# Editing a minibinder against an antibiotic biosynthesis monooxygenase

A phenylalanine on a helix is the landmark of this site on the antibiotic biosynthesis monooxygenase from Polymorphobacter. Nearby lie another helix, a glycine-rich loop and a strand. The binder is a helical protein of 70 residues. All structures and outcomes here are model predictions, and experiments might show otherwise.

Target sequence: MIIIIARAEVDPEALEIVEAAMAKMMRATWEEPGCISYSMAVEDRERGIISVVERWEDEAAIKRHFAMPHMAIFNAAVAGHGRSMDAKMYDAANERALPA

Starting binder: ELEELEEEMERMMRERLDEADEEDELKVFIYFYQFAFFAGPGSGKEFAARFAYKFNEVFAEYLERREERR

Structure prediction before any mutation:
């Protein structure tokens, strides 16, 4: 399993457009084979900070995700609004539930 | 001149993908994704979106061709 944790900064005045694109992107991504979970949310509206957490079965699923038509649509919608991005990939094994 | 820049970026991306091992393919994808995300050098919003579409097109074609070779 691969986990991606990212934080992006976008122009705050573009958040309405970016949020709409994020919602469509998440709904399409949830249907992808190999997508375990996919979440994008506004962390700080005034600063335009977006928090991203993704879980994928393997790297091949991530590569297919980047080639999906909904990825092209999302990238085009947010293009030019980005100010910064930090993204990390982690190999993760054997998740455990929190103790009940 | 923006058309010429788009063609140059496409050529660069194809070359890097052709040289990449499977473990480096994501590095190539992310590099060009970030270029469009940050609006690239001198591009306006419209041209950044255009780069994003071209960028995804190149990735999809590359992955398809790679699968055909296997």
């Amino acid at each position: 399993m691969i986990i991606i944790i990212a934080r992006a900064e976008v122009d705050p005045e573009a958040l309405e457009i970016v949020e709409a694109a994020m919602a469509k992107m998440m709904r399409a991504t949830w249907e992808e084979p190999g997508c375990i979970s996919y979440s994008m949310a506004v962390e700080d509206r005034e600063r335009g900070i977006i928090s991203v957490v993704e879980r994928w079965e393997d790297e091949a699923a991530i590569k297919r995700h980047f080639a999906m038509p909904h990825m092209a649509i999302f990238n085009a919608a947010v293009a030019g609004h980005g100010r910064s991005m930090d993204a990390k990939m982690y190999d993760a094994a054997n998740e455990r539930a929190l103790p009940a | 001149e923006l058309e010429e820049l788009e063609e140059e970026m496409e050529r660069m991306m194809r070359e890097r993908l052709d040289e990449a091992d499977e473990e480096d393919e994501l590095k190539v994808f992310i590099y060009f994704y970030q270029f469009a995300f940050f609006a690239g050098p001198g591009s306006g919003k419209e041209f950044a979106a255009r780069f994003a579409y071209k960028f995804n097109e190149v990735f999809a074609e590359y992955l398809e061709r790679r699968e055909e070779r296997r």

Each mutant is compared with the baseline, the best design so far. Every edit is to the binder.

## Alanine 36 to valine, alanine 48 to serine

Problem: Are these edits predicted to help or harm binding?

Solution: Neither, really, so the baseline stays. Val36, in the second helix, keeps the backbone hydrogen bond to target Gly80 and adds packing on Asn75. Ser48, in the third, meets target Ala79 as alanine does. Some packing is lost elsewhere, perhaps offsetting the gains.

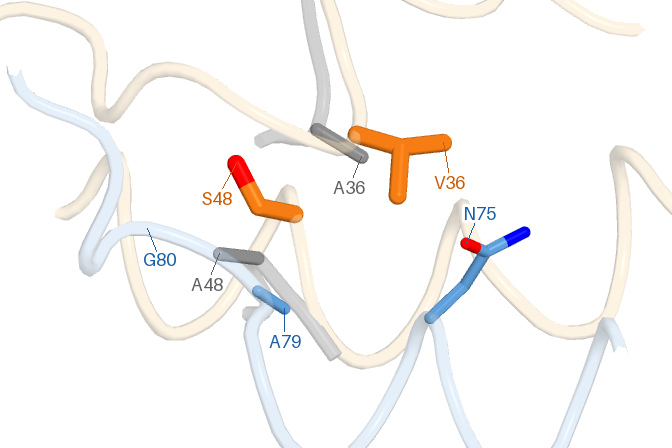
Alanine 36 to valine and alanine 48 to serine beside target Asn75, Ala79 and Gly80, with old side chains gray, new ones orange and target residues blue. Each close-up shows one of several predicted models, with close polar atoms joined by dashes; only those that persist from model to model count as bonds in the text.

## Phenylalanine 29 to tyrosine, alanine 49 to isoleucine

Problem: Is this pair likely to reinforce the interaction?

Solution: Yes, the prediction improves, and both edits enter the baseline. Tyr29, in the second helix, keeps a ring against target Phe66 while its hydroxyl hydrogen-bonds to Asn75. Ile49 only grazes target Ala76 and Ala79, where alanine packs on Ala76. The hydrogen bond is a plausible cause, but neither edit is tested alone.

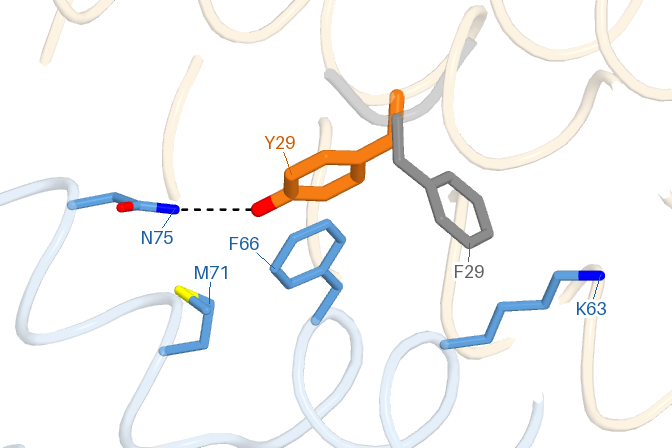
Phenylalanine 29 to tyrosine, with target Lys63, Phe66, Met71 and Asn75.

## Phenylalanine 38 to valine

Problem: Does shrinking this side chain damage predicted binding?

Solution: It does, and the edit is dropped. Phe38, in the second helix, lies across target Gly82, Arg83 and Ser84, where the loop becomes a strand. Valine merely brushes Gly82 and Arg83. It seems too short to replace a broad ring, despite new packing elsewhere.

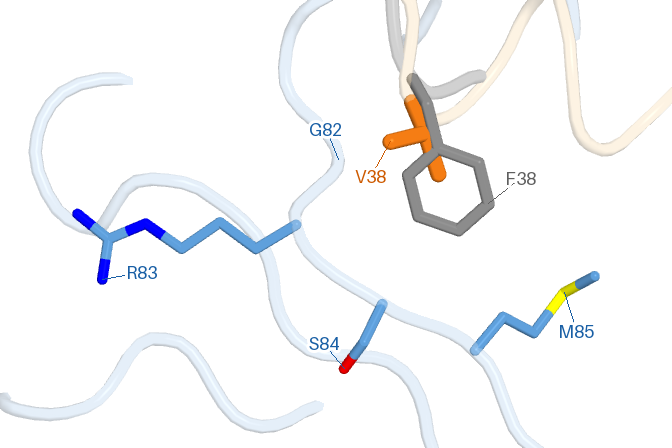
Phenylalanine 38 to valine, with target Gly82, Arg83, Ser84 and Met85.

## Leucine 26 to aspartate

Problem: Should we expect a charge here to help or harm?

Solution: Harm, by a large predicted margin, so leucine stays. From the second helix, Leu26 nestles among target Glu59, Ile62, Lys63, Phe66 and Met89. With aspartate, no reliable bound arrangement emerges. Burying a carboxylate among greasy side chains, and near Glu59, is probably too costly.

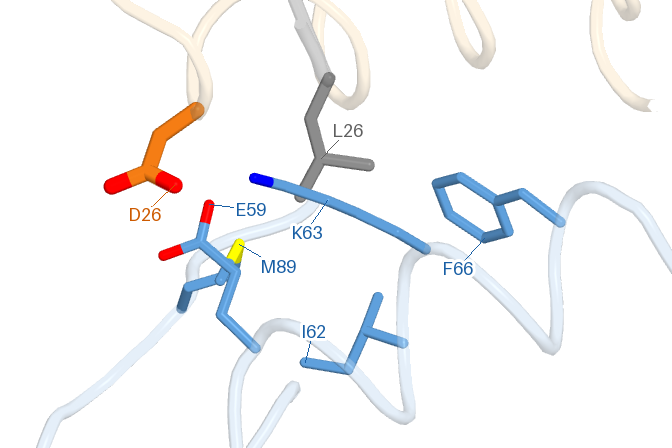
Leucine 26 to aspartate, laid onto the earlier design's pose, with target Glu59, Ile62, Lys63, Phe66 and Met89.

## Lysine 45 to arginine

Problem: Is swapping these positive residues likely to strengthen the interaction?

Solution: Yes, it is modelled as stronger, and Arg45 joins the baseline. Lys45, in the third helix, hydrogen-bonds to target His81. Arginine keeps that bond, adds one to the Ala79 backbone, and rests against Ala79, Gly80 and His81. Its flat guanidinium group, rich in hydrogen-bond donors, appears well suited to this loop.

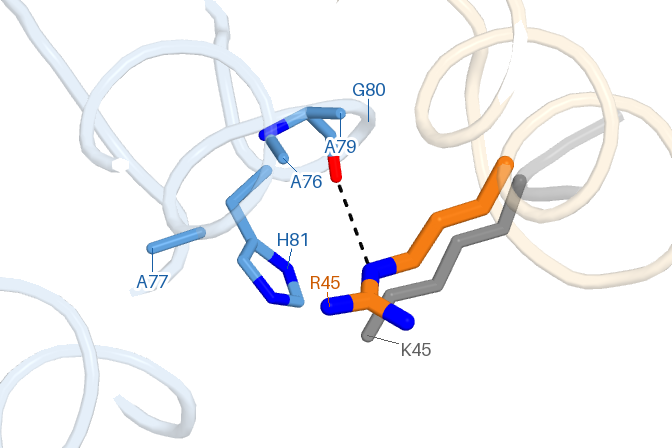
Lysine 45 to arginine, with target Ala76, Ala77, Ala79, Gly80 and His81.

## Leucine 26 to isoleucine

Problem: Does moving the side chain's branch damage binding?

Solution: It doesn't; predicted binding improves, and Ile26 is kept. Isoleucine meets the same target residues as leucine: Glu59, Ile62, Lys63, Phe66 and Met89. Its shape may fit the pocket better, though the contacts themselves do not explain the gain.

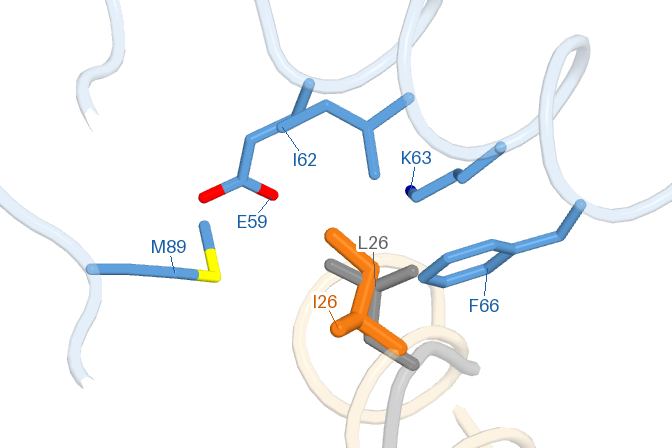
Leucine 26 to isoleucine, with target Glu59, Ile62, Lys63, Phe66 and Met89.

## Phenylalanine 37 to leucine

Problem: Does a smaller hydrophobic residue help or harm here?

Solution: It harms predicted binding, so Phe37 remains. Both residues make backbone hydrogen bonds from the second helix to target Gly80 and Gly82, and both pack on Gly82 and Met85. Only the ring reaches target Val10 and Val78, suggesting that leucine leaves this pocket underfilled.

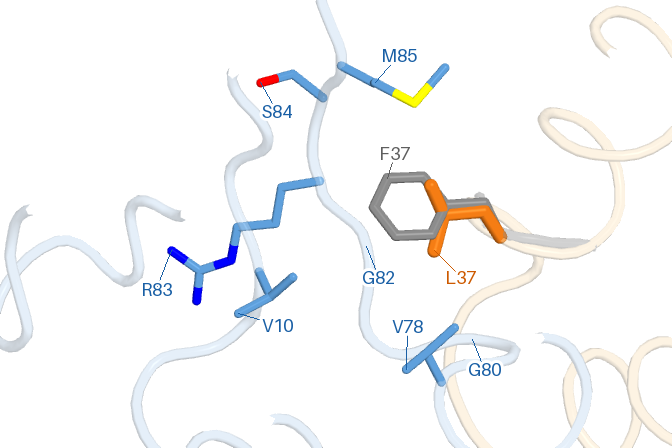
Phenylalanine 37 to leucine, with target Val10, Val78, Gly80, Gly82, Arg83, Ser84 and Met85.

## Phenylalanine 38 to asparagine, glycine 40 to asparagine

Problem: Are these asparagines likely to reinforce the interaction?

Solution: No, they are predicted to undermine it, and neither is kept. Asn38 only skims the target stretch from Gly82 to Ser84 that the ring covers. In the binder's loop, Asn40 loses glycine's faint touch on target Gly80, and Arg45 loses some packing too. Losing the ring fits the valine result, but either edit could contribute.

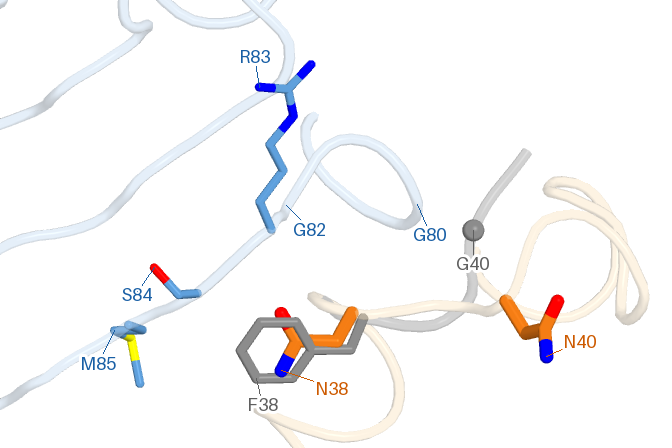
Phenylalanine 38 and glycine 40 to asparagine, with target Gly80, Gly82, Arg83, Ser84 and Met85.

## Isoleucine 26 to alanine

Problem: Does trimming this residue damage binding?

Solution: It does; computed binding suffers, and isoleucine stays. Alanine loses target Ile62 and Met89 and scarcely reaches Glu59, Lys63 or Phe66. Taken together, the mutants here suggest that the pocket needs bulk as well as nonpolar chemistry.

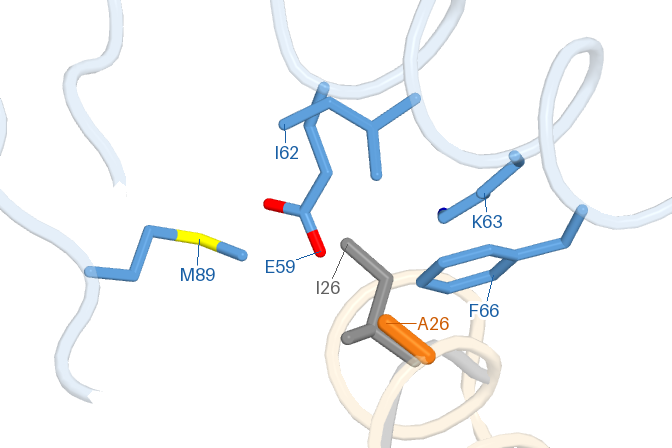
Isoleucine 26 to alanine, with target Glu59, Ile62, Lys63, Phe66 and Met89.

## Tyrosine 33 to phenylalanine

Problem: Is removing this hydroxyl expected to help or harm?

Solution: It is expected to help, and Phe33 enters the baseline. Either ring packs from the second helix onto target Asn75 and Met85. With phenylalanine, binder Phe37 also reaches target Ala8, and binder Phe38 reaches Met85. The hydroxyl has no hydrogen bond to the target in the baseline, so removing it may let these rings settle closer.

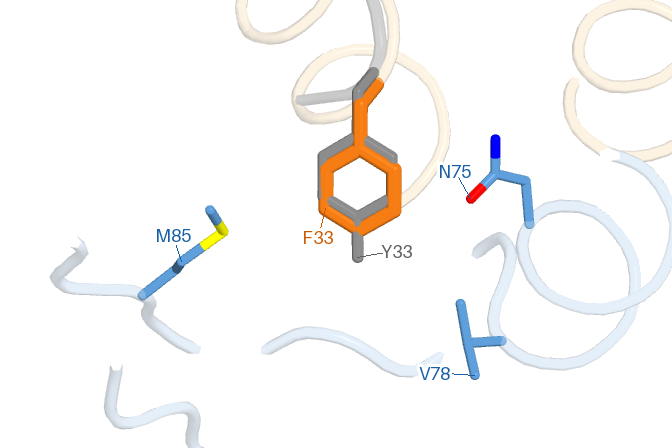
Tyrosine 33 to phenylalanine, with target Asn75, Val78 and Met85.

## Alanine 60 to serine

Problem: Is adding a hydroxyl here likely to reinforce the interaction?

Solution: No, the prediction is about the same, and alanine stays. Ala60, in the third helix, packs on target Ala67, which serine only brushes. This small contact appears to carry little weight.

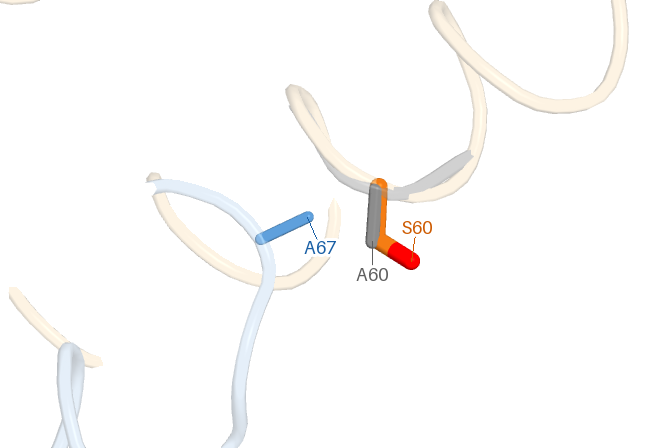
Alanine 60 to serine, with target Ala67.

## Glutamate 6 to isoleucine, phenylalanine 35 to isoleucine

Problem: Do these edits damage binding?

Solution: They don't; predicted binding improves, and both are kept. Neither position, in the first and second helices respectively, steadily touches the target before or after. Elsewhere, binder Tyr29 gains a hydrogen bond to the target's Phe66 backbone, binder Phe55 and Asn56 engage target Asn75, and a few other contacts fade. A subtle shift of the helices is possible, but neither edit can be credited alone.

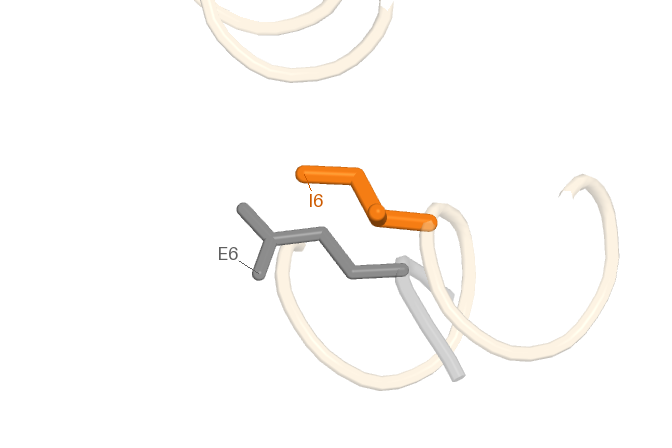
Glutamate 6 to isoleucine, with no target residue close enough to draw.

## Asparagine 56 to serine

Problem: Does a shorter polar residue help or harm?

Solution: Neither, by prediction, so Asn56 remains. From the third helix, serine still packs on target Ala72 and hydrogen-bonds to Asn75, but loses asparagine's bond to the Phe66 backbone. That bond seems dispensable, or is offset by new packing elsewhere.

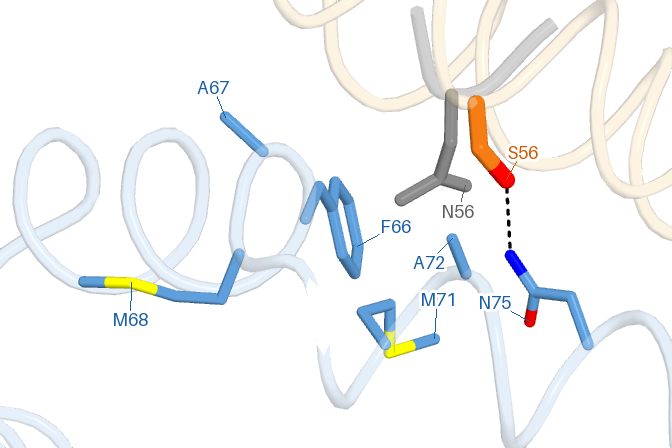
Asparagine 56 to serine, with target Phe66, Ala67, Met68, Met71, Ala72 and Asn75.

## Phenylalanine 47 to valine, arginine 65 to glutamate

Problem: Is this pair likely to reinforce the interaction?

Solution: No, it is likely left as is, and the baseline stands. Both positions lie in the third helix, without steady target contact in either form. Binder Arg45 trades packing on the target's loop for a hydrogen bond to the Ala76 backbone, with little apparent net effect.

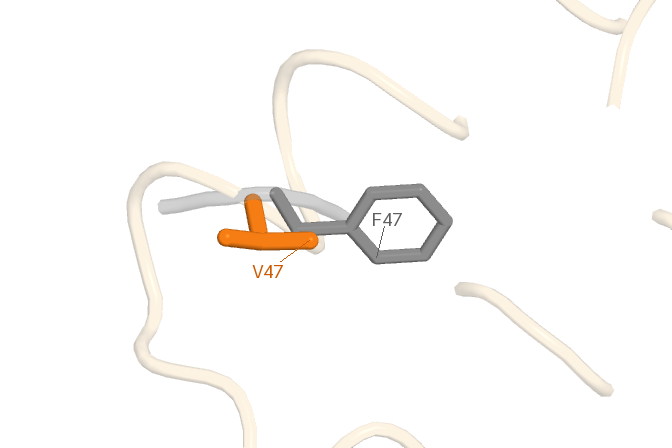
Phenylalanine 47 to valine, with no target residue close enough to draw.

## Glutamate 15 to arginine

Problem: Does reversing this charge damage binding?

Solution: It doesn't; predicted binding is stable, and the edit is not adopted. Neither side chain holds a contact with the target from this spot in the first helix, which probably explains the indifference.

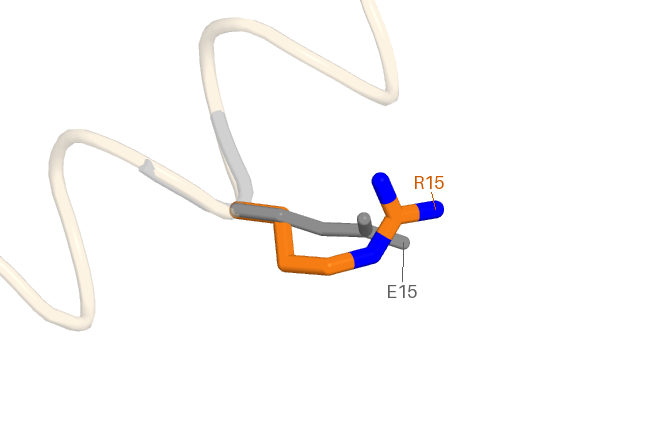
Glutamate 15 to arginine, with no target residue close enough to draw.

## Arginine 66 to valine

Problem: Does removing this charge help or harm?

Solution: Neither, in the model, so arginine stays. Binder Arg66, in the third helix, sits near the like-charged target Lys63, while valine makes no lasting contact. Binder Arg70 now approaches Lys63, so one repulsion may simply replace another.

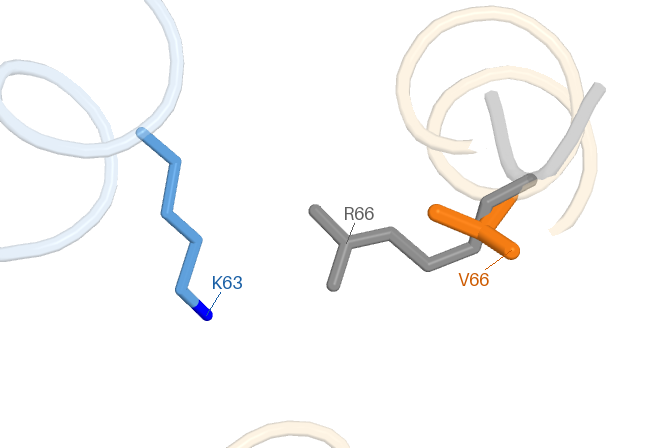
Arginine 66 to valine, with target Lys63.

## Arginine 66 to tyrosine

Problem: Is a ring at that position likely to reinforce the interaction?

Solution: No, it is predicted to undermine it severely, and the edit is dropped. Like valine, tyrosine removes the charge near target Lys63 and makes no steady contact. Binder Tyr29 loses its bond to the target's Phe66 backbone, but other mutants lose that harmlessly. The contacts do not explain so large a fall.

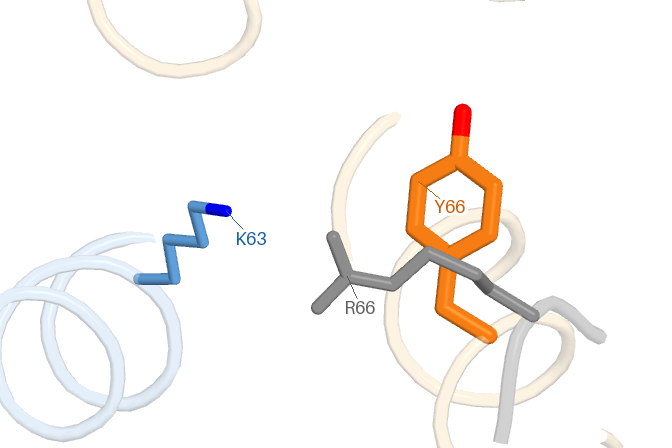
Arginine 66 to tyrosine, with target Lys63.

## Alanine 36 to tyrosine

Problem: Does enlarging this residue damage binding?

Solution: It does; modelled binding suffers, and alanine stays. The backbone bond to target Gly80 survives, but the ring adds no packing. Other contacts reshuffle, with binder Phe37 losing target Met85 and binder Ala52 losing Ala76. Since the valine-containing mutant holds steady, tyrosine may simply be too bulky.

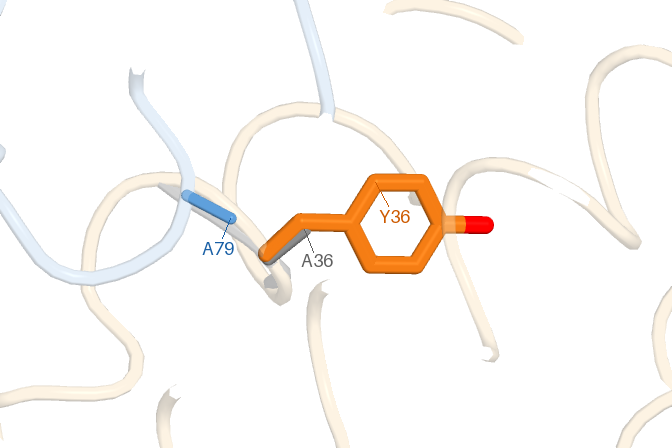
Alanine 36 to tyrosine, with target Ala79.

## What this target wants

The best design carries Ile6, Ile26, Tyr29, Phe33, Ile35, Arg45 and Ile49. It is predicted to bind far better than the start, with a confidently modelled interface.

Final binder: ELEELIEEMERMMRERLDEADEEDEIKVYIYFFQIAFFAGPGSGREFAIRFAYKFNEVFAEYLERREERR

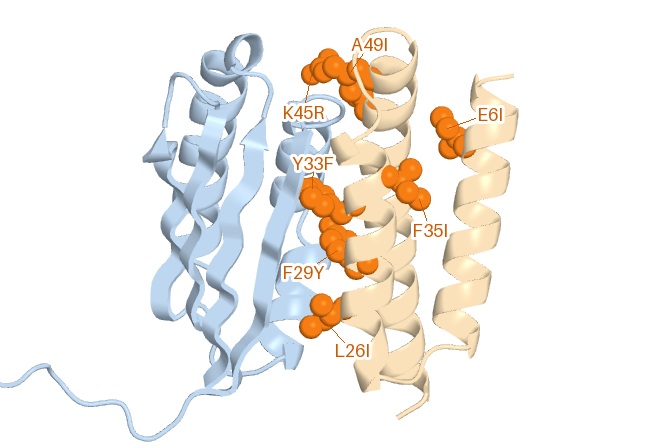
The final complex, with the target pale blue, the binder pale orange and side chains that differ from the start as orange spheres.

The predictions favor hydrophobic anchors along the binder's second helix. Position 26 does best with isoleucine in the pocket formed by target Ile62, Phe66 and Met89. Phenylalanine is favored at 33 against target Asn75 and Met85, at 37 reaching target Val10 and Val78, and at 38 across the target's Gly82 to Met85 stretch.

Polar groups appear useful where they find partners. Binder Arg45 hydrogen-bonds to target Ala79 and His81, and the backbone at 36 and 37 bonds to the target's glycine-rich loop. Binder Tyr29 reaches target Phe66 and Asn75, although its benefit, like those of Ile6, Ile35 and Ile49, is never isolated.

The predictions tolerate serine at binder positions 56 and 60. They argue against aspartate or alanine at 26, smaller replacements for the rings at 37 and 38, and tyrosine at 36 or 66.